The surface this nanobody covers has two parts: a helix that exposes tyrosine and tryptophan among polar side chains, and a neighboring stretch of loops and strand bearing another tryptophan, a proline and two aspartates. It belongs to the polymerase beta domain protein region protein from Candidatus Gottesmanbacteria, and the sequence here may be just one domain.

Target sequence: MIPSIPLNVQAVVDQIITNYKPQRIILFGSHAEGHATPDSDYDLFMVKDTSGTITKRQYDVWKSITNWSIPFDFIVYTPEEVTQAKNEGSWFMNHIETKGKILYAN

Starting nanobody: DVQLQESGGGLVQAGGSLRLSCAASGSPLTDMLAGWWRQAPGKEREFVARIFGEDRTKLADSVKGRFTISIDSAENTLALQMNRLKPEDTAVYYCFAVSDDEYWGQGTQVTVSS

Modelled complex:
Amino acid sequence: MIPSIPLNVQAVVDQIITNYKPQRIILFGSHAEGHATPDSDYDLFMVKDTSGTITKRQYDVWKSITNWSIPFDFIVYTPEEVTQAKNEGSWFMNHIETKGKILYAN
Amino acid sequence: DVQLQESGGGLVQAGGSLRLSCAASGSPLTDMLAGWWRQAPGKEREFVARIFGEDRTKLADSVKGRFTISIDSAENTLALQMNRLKPEDTAVYYCFAVSDDEYWGQGTQVTVSS
């Protein structure tokens, strides 16, 4: 299968891997499902053993990259939060696992 | 240490506009992830808008096309322009800014009457 993400998006993903160092990056949402428009965000779900609120984690990801022209939306769970969401039957976590496209796994 | 002070809340008729301001001291807002959350009585706090730097913005779906978020870097002030207000926009609006720590304002009441 030919990779479906643009080179400039891949470059940002590479910066996140290098600078933020998550355990996993999964593309989800319209770009992963093939329904994206030019205005659609690239929705990235990440797993990282970190702390703080969802908003603090988003800040940390933004600080790790230099290209801010691409419309990203970042969501970061810890491994424990992933396990808990799965145990609770979270629709969101199930959606990520069934419709998401793995871009990076450590 | 960062301090945040909201202003601009008040009572407005449905269809009207308000502009909220959040003055920041201690660090430049352009170095932070800044934005607005709101909380209506009896409801959980709801994301409204955020901005990183001066141009990476995100708005909640419920306010897209009606609200605009911006930073005046010279005055170190965060703004939320709220147009075509609806009664369901009634809430306390909280300014936030995040870097190494998370900072919140005291909140400003917005009331939209029908």
């Amino acid at each position: 299968m030919i990779p479906s993400i643009p080179l400039n998006v891949q470059a940002v993903v590479d910066q996140i891997i290098t600078n933020y160092k998550p355990q996993r990056i999964i593309l989800f949402g319209s770009h992963a499902e093939g329904h994206a428009t030019p205005d659609s965000d690239y929705d990235l779900f990440m797993v990282k053993d970190t702390s703080g609120t969802i908003t603090k984690r988003q800040y940390d990801v933004w600080k790790s990259i230099t290209n801010w022209s691409i419309p990203f939306d970042f969501i970061v769970y810890t491994p424990e939060e992933v396990t808990q969401a799965k145990n609770e039957g979270s629709w969101f976590m199930n959606h990520i696992e069934t419709k998401g496209k793995i871009l990076y796994a450590n | 240490d960062v301090q945040l002070q909201e202003s601009g809340g008040g009572l407005v008729q449905a269809g009207g506009s308000l502009r909220l301001s959040c003055a920041a001291s201690g660090s430049p807002l352009t170095d932070m992830l800044a934005g607005w959350w709101r909380q209506a009585p009896g409801k959980e706090r709801e994301f409204v808008a955020r901005i990183f730097g001066e141009d990476r913005t995100k708005l909640a779906d419920s306010v897209k096309g009606r609200f605009t978020i911006s930073i005046d870097s010279a005055e170190n002030t965060l703004a939320l322009q709220m147009n075509r207000l609806k009664p369901e926009d009634t809430a306390v609006y909280y300014c936030f800014a995040v870097s190494d720590d998370e900072y919140w304002g005291q909140g400003t009441q917005v009331t939209v009457s029908s």

All structures here are models, and every change in binding is a computed estimate that no experiment has checked. Residues are numbered sequentially along each chain, without an antibody scheme.

At the start, the binder's Leu33 in CDR1 and Phe96, Val98 and Ser99 in CDR3 lie along the target helix, while its Glu102 hydrogen bonds to target Thr53. In CDR2, Phe52 and Arg56 rest against target Trp62 and Trp68, and Arg50 and Lys58 form salt bridges to target Asp73 and Asp41, respectively. Each round mutates the best binder so far, the reference, and is judged against it.

Round 1 puts glycine in place of Arg56 and arginine in place of Glu102, and predicted affinity is lower. In the reference, Arg56 lies against both target tryptophans and hydrogen bonds to the Trp68 backbone, while Glu102 holds target Thr53. The variant cannot be placed reliably, so its contacts are unknown. Removing one side chain or reversing the other's charge could each be costly.

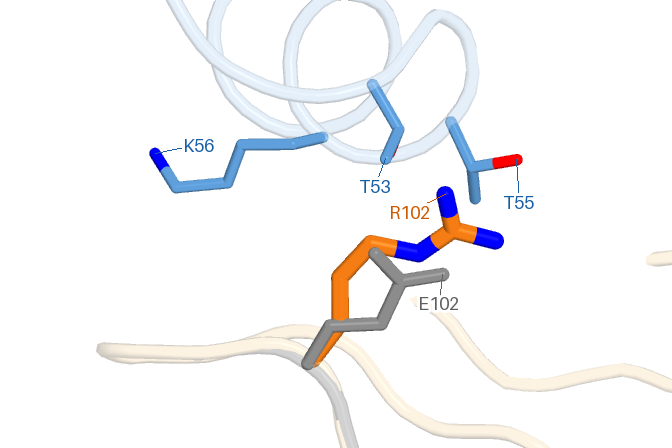
Arginine in place of Glu102, overlaid on the earlier pose near target Thr53, Thr55 and Lys56, with the old side chain gray, the new one orange and target residues blue. These views use one predicted model apiece and draw its polar contacts as dashes; a bond that most other predictions lack is treated as absent in the text.

With tyrosine in place of Arg50 and glycine in place of Asp55, both in CDR2, round 2 gives higher predicted affinity. Position 50 trades its salt bridge with target Asp73 for a hydrogen bond to target Trp62. Binder Lys58 now leans on Asp73, and binder Leu33 loses touch with target Thr55. Position 55 has no consistent partner before or after, so tyrosine is the more visible explanation, though glycine may help the loop turn. Both mutations enter the reference.

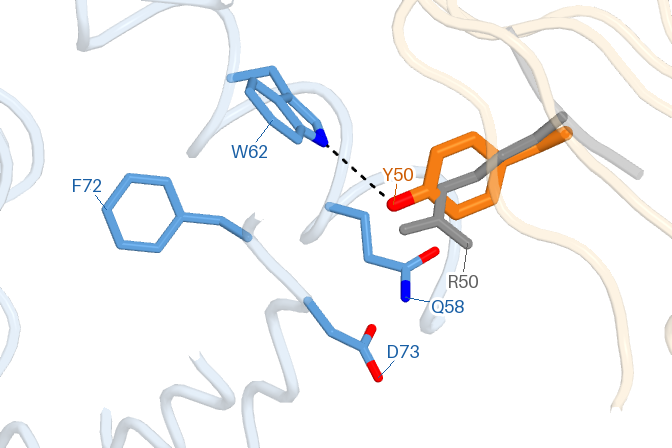
Tyrosine in place of Arg50, with target Gln58, Trp62, Phe72 and Asp73.

Round 3 tries isoleucine in place of Met32 in CDR1 and leucine in place of Arg56; predicted affinity is much lower. Met32 only grazes target Tyr59, whereas Arg56 now contacts target Trp62 and Pro71 and hydrogen bonds to the backbone of Trp68 and Ser69. No dependable binding mode emerges. Leucine's shorter, nonpolar side chain is a plausible cause, but the mutations are not separated.

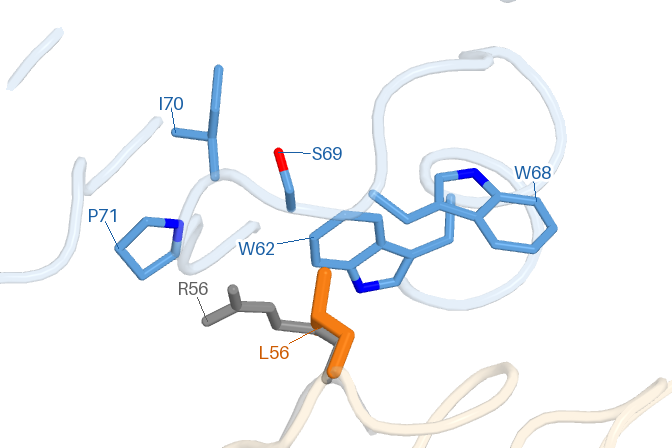
Leucine in place of Arg56, with target Trp62, Trp68, Ser69, Ile70 and Pro71.

Asparagine in place of Gly53 and tryptophan in place of Arg56, the CDR2 mutations of round 4, raise predicted affinity. Asn53 reaches target Trp68, where glycine had no stable contact. Trp56 spreads across target Asp41, Trp62, Ser69, Ile70, Pro71 and Phe72, and its backbone hydrogen bonds to that of Trp68. Binder Lys58 gives up its packing against target Asp73. The broad indole seems well suited to this largely nonpolar patch, although either mutation may contribute. Both are carried forward.

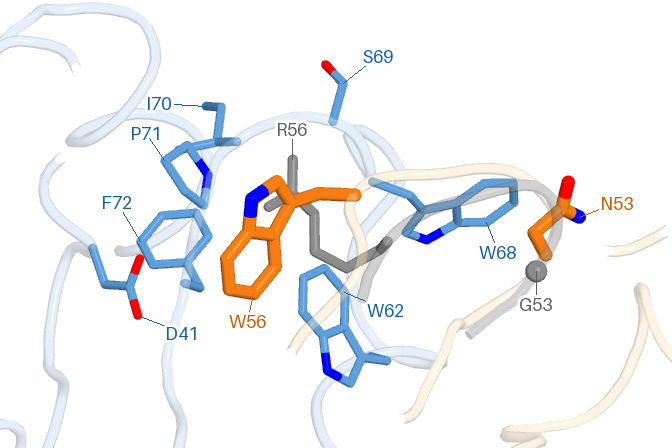
Tryptophan in place of Arg56 and asparagine in place of Gly53, with target Asp41, Trp62 and Trp68 through Phe72.

Round 5 has serine in place of Asn53 as its only mutation, and predicted affinity falls. Serine still touches target Trp68, so the contacts give no clear reason. Perhaps the larger amide covers the ring better than a hydroxyl can.

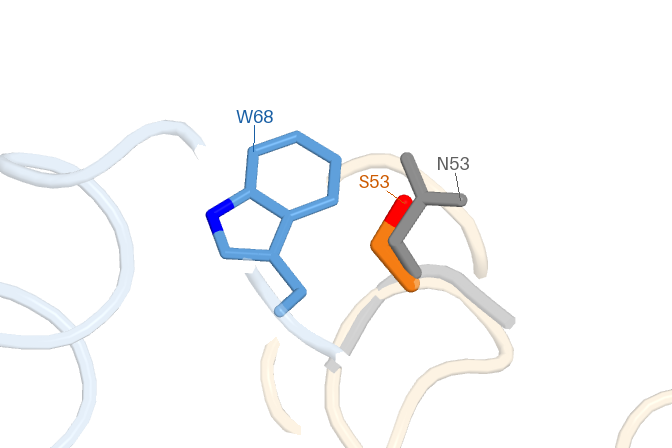
Serine in place of Asn53, beside target Trp68.

Alanine in place of Asn53, in round 6, also lowers predicted affinity. The contact with target Trp68 survives, but binder Trp56 loses target Ser69. With two smaller residues falling short, one polar and one not, asparagine's size or shape may help seat this part of CDR2. Asn53 stays.

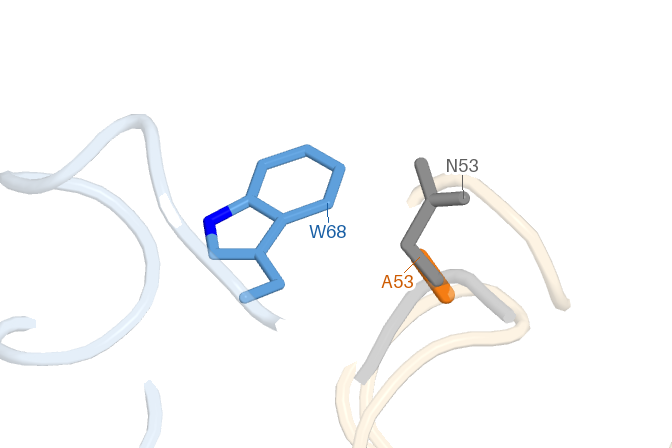
Alanine in place of Asn53, beside target Trp68.

Round 7 combines tryptophan in place of Phe52 with aspartate in place of Glu102, and predicted affinity drops sharply. Trp52 meets the same target residues as phenylalanine: Tyr59, Trp62, Lys63 and Trp68. Around it, binder Tyr50 stops packing against target Trp62, and binder Trp56 loses target Ser69 and Ile70 while gaining a hydrogen bond to the Phe72 backbone. Asp102 lacks the hydrogen bond to target Thr53 and only brushes it and Lys56. The larger ring may crowd its neighbors, and the shorter acid may not reach far enough.

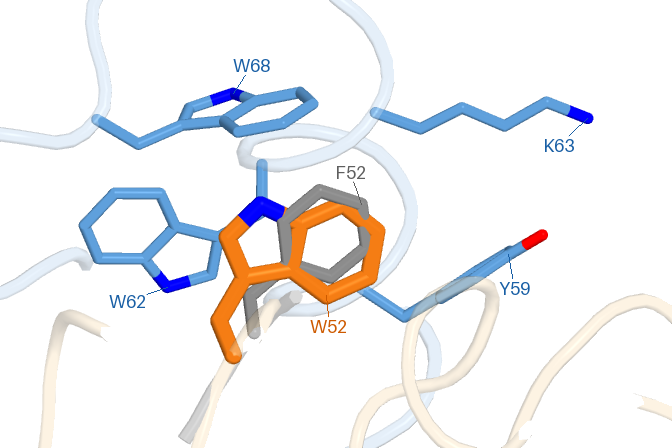
Tryptophan in place of Phe52, among target Tyr59, Trp62, Lys63 and Trp68.

In round 8, arginine in place of Tyr50 and phenylalanine in place of Trp56 leave predicted affinity lower. Arginine recovers the salt bridge to target Asp73 but surrenders tyrosine's packing with target Gln58 and Trp62 and its hydrogen bond to the latter. Phe56 keeps the backbone hydrogen bond to target Trp68, yet covers only Ile70 and Pro71. The restored charge pair apparently does not repay the lost coverage.

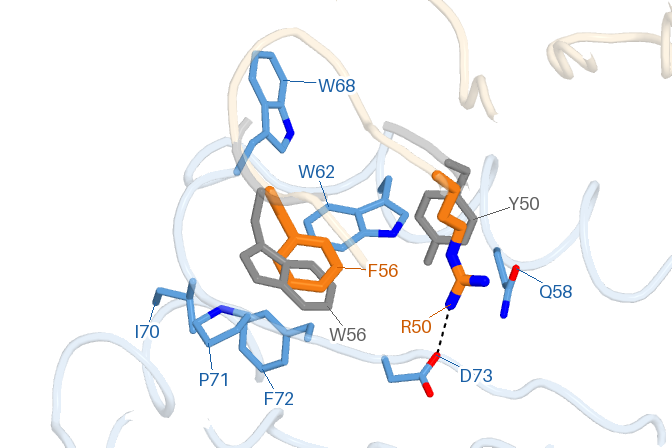
Phenylalanine in place of Trp56 and arginine in place of Tyr50, with target Trp62, Trp68, Ile70, Pro71 and Asp73.

Round 9 brings isoleucine in place of Leu33 and asparagine in place of Glu102, with far lower predicted affinity. In the reference, Leu33 sits against target Thr55, Gln58 and Tyr59, and Glu102 hydrogen bonds to target Thr53. The variant's orientation is too uncertain to read contacts from. Branching close to the backbone at 33, or a shorter, neutral side chain at 102, might be responsible.

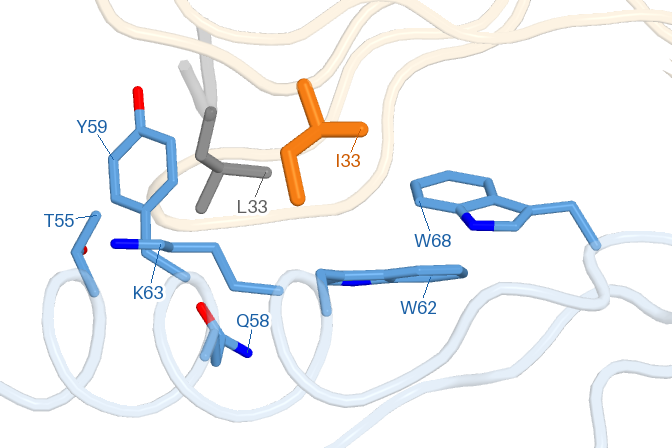
Isoleucine in place of Leu33, with target residues including Thr55, Gln58 and Tyr59.

When round 10 puts alanine in place of Tyr50 and glycine in place of Asp100 in CDR3, predicted affinity is much lower. The modeled complex is unreliable here too. Asp100 has only a glancing contact with target Lys56, so suspicion falls on removing the tyrosine from target Gln58 and Trp62, though glycine could also loosen CDR3.

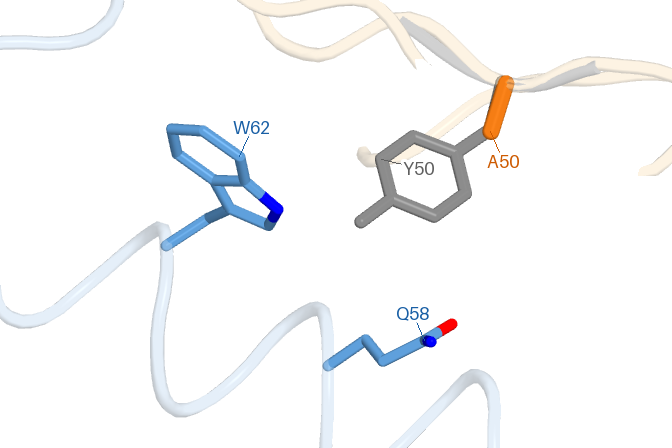
Alanine in place of Tyr50, overlaid on the earlier pose beside target Gln58 and Trp62.

Tyrosine in place of Met32, in round 11, leaves predicted affinity essentially unchanged. Either side chain merely skims target Tyr59, and binder Val98 loses its contact with that residue at no evident net cost. Position 32 looks peripheral, and the reference keeps methionine.

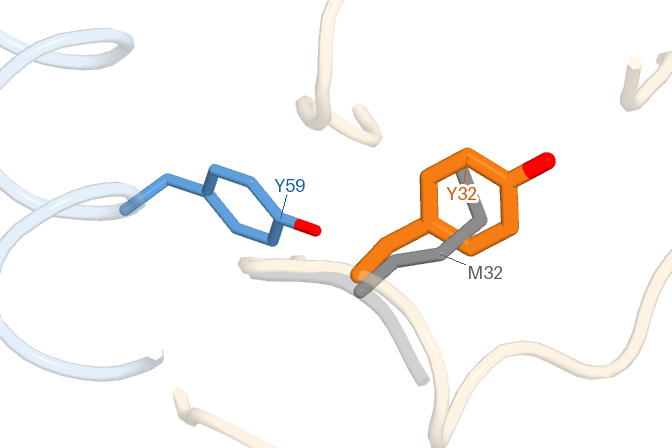
Tyrosine in place of Met32, near target Tyr59.

Round 12 tests arginine in place of Lys58, which lowers predicted affinity. Lysine bridges both target Asp41 and Asp73, whereas arginine pairs with and rests against Asp73 alone. The charge is the same, so the difference is probably geometric, with lysine's compact amino group better placed to serve both carboxylates.

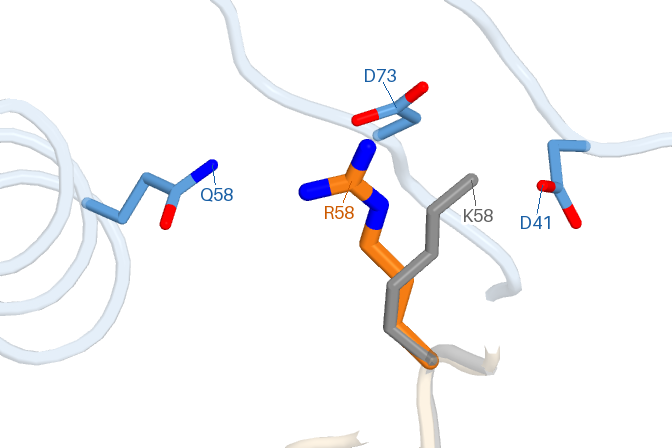
Arginine in place of Lys58, with target Asp41, Gln58 and Asp73.

With valine in place of Tyr50 and leucine in place of Ser99, round 13 shows a large fall in predicted affinity. Valine makes no lasting contact where tyrosine engaged target Gln58 and Trp62. Leu99 only grazes target Lys56 and Tyr59, although the smaller serine sat against Tyr59. Binder Trp56 also lifts away from target Ser69, Ile70 and Pro71. New hydrogen bonds, from the binder's Asp31 backbone to target Tyr59 and from Trp56 to the target's Phe72 backbone, evidently do not compensate.

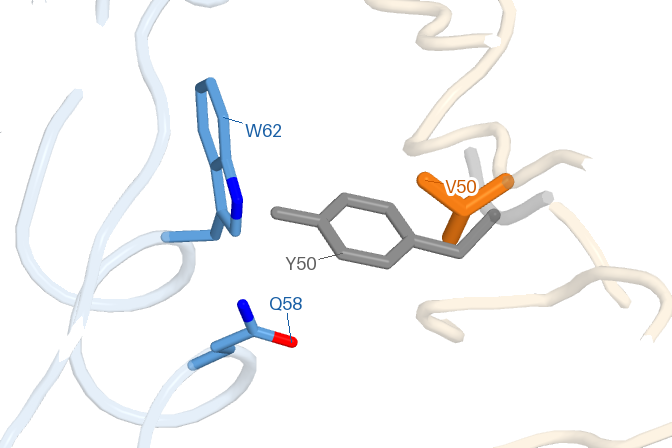
Valine in place of Tyr50, with target Gln58 and Trp62.

Round 14 pairs phenylalanine in place of Met32 with isoleucine in place of Leu33, and predicted affinity is far lower. Both positions keep their partners, but CDR3 contacts shift: Phe96 loses target Thr55, and Val98 loses target Tyr59. Binder Asp100 gains a salt bridge to target Lys56 while approaching the like charge of target Asp60. Since an aromatic residue at 32 is tolerated in round 11 and Ile33 also features in round 9, isoleucine is the likelier cause, though it is not tested alone.

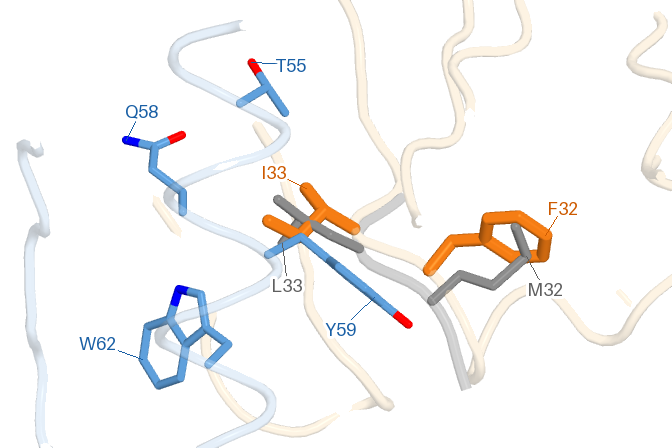
Isoleucine in place of Leu33 and phenylalanine in place of Met32, with target Thr55, Gln58, Tyr59 and Trp62.

Valine in place of Gly55 and tyrosine in place of Ser99 give round 15 a much lower predicted affinity. In the reference, Gly55 lightly touches target Trp68 and Ser99 lies against target Tyr59. The variant has no trustworthy placement to explain the loss. Valine may strain the CDR2 turn, or tyrosine may be too bulky beside the helix.

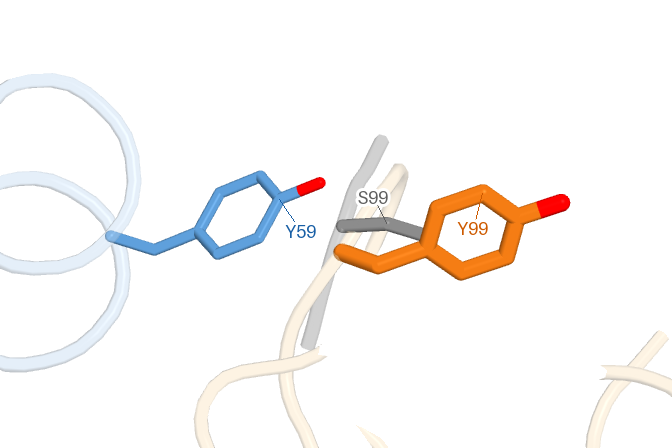
Tyrosine in place of Ser99, near target Tyr59.

Round 16 puts arginine in place of Phe96, and predicted affinity is higher. Phenylalanine simply rests against target Thr55. Arginine preserves that contact and adds hydrogen bonds to target Thr53 and Thr55. As a lone mutation it earns the credit, probably because a long chain with a polar tip suits these threonines better than a bare ring. Arg96 joins the reference.

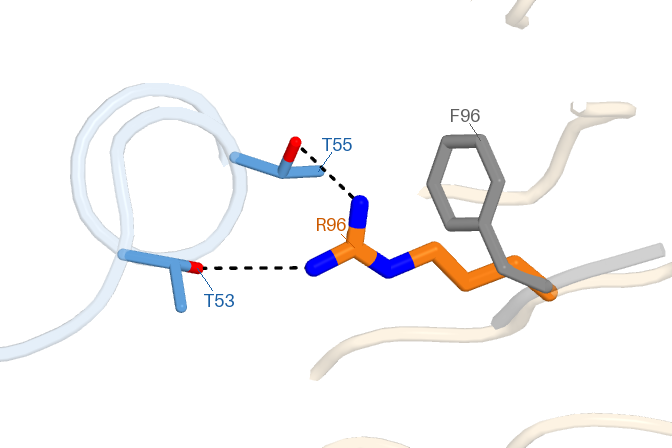
Arginine in place of Phe96, with target Thr53 and Thr55.

That design is the best of the run, with predicted affinity far higher than at the start and a confidently modeled interface. Its new residues are Tyr50, Asn53, Gly55, Trp56 and Arg96.

Final nanobody: DVQLQESGGGLVQAGGSLRLSCAASGSPLTDMLAGWWRQAPGKEREFVAYIFNEGWTKLADSVKGRFTISIDSAENTLALQMNRLKPEDTAVYYCRAVSDDEYWGQGTQVTVSS

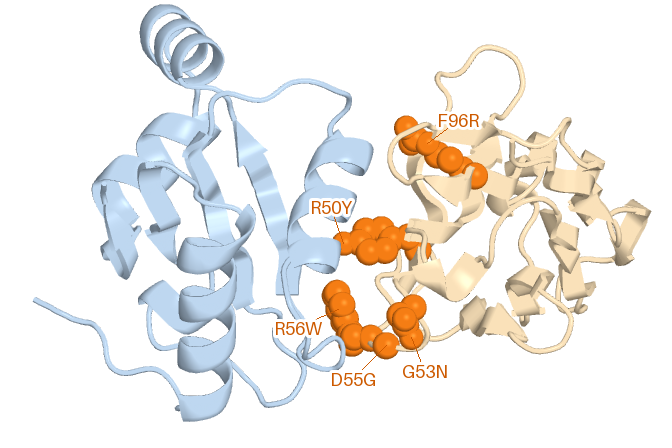
The whole final complex, with the target pale blue, the binder pale orange and the side chains that differ from the start as orange spheres.

For this target, the predictions favor an aromatic CDR2 gathered around target Trp62 and Trp68. Binder Tyr50 offers a ring and a hydrogen bond, Phe52 nests against the helix and Trp68, and Trp56 covers the target from Ser69 to Phe72. Beside them, binder Asn53 is preferred to smaller residues, and Lys58 to arginine for reaching both target aspartates. Binder Gly55 accompanies these gains, though its own contribution is unresolved.

Along the target helix, the models favor binder Leu33, Val98 and a small Ser99 for close packing, with framework Trp37 against target Thr55. Near target Thr53 they favor long, hydrogen-bonding side chains, supplied by binder Arg96 and Glu102. They disfavor designs that shrink binder position 50 or 56, enlarge 52 or 99, put isoleucine at 33, or shorten or reverse the charge of Glu102, although each of these last cautions rests on mutations made in pairs.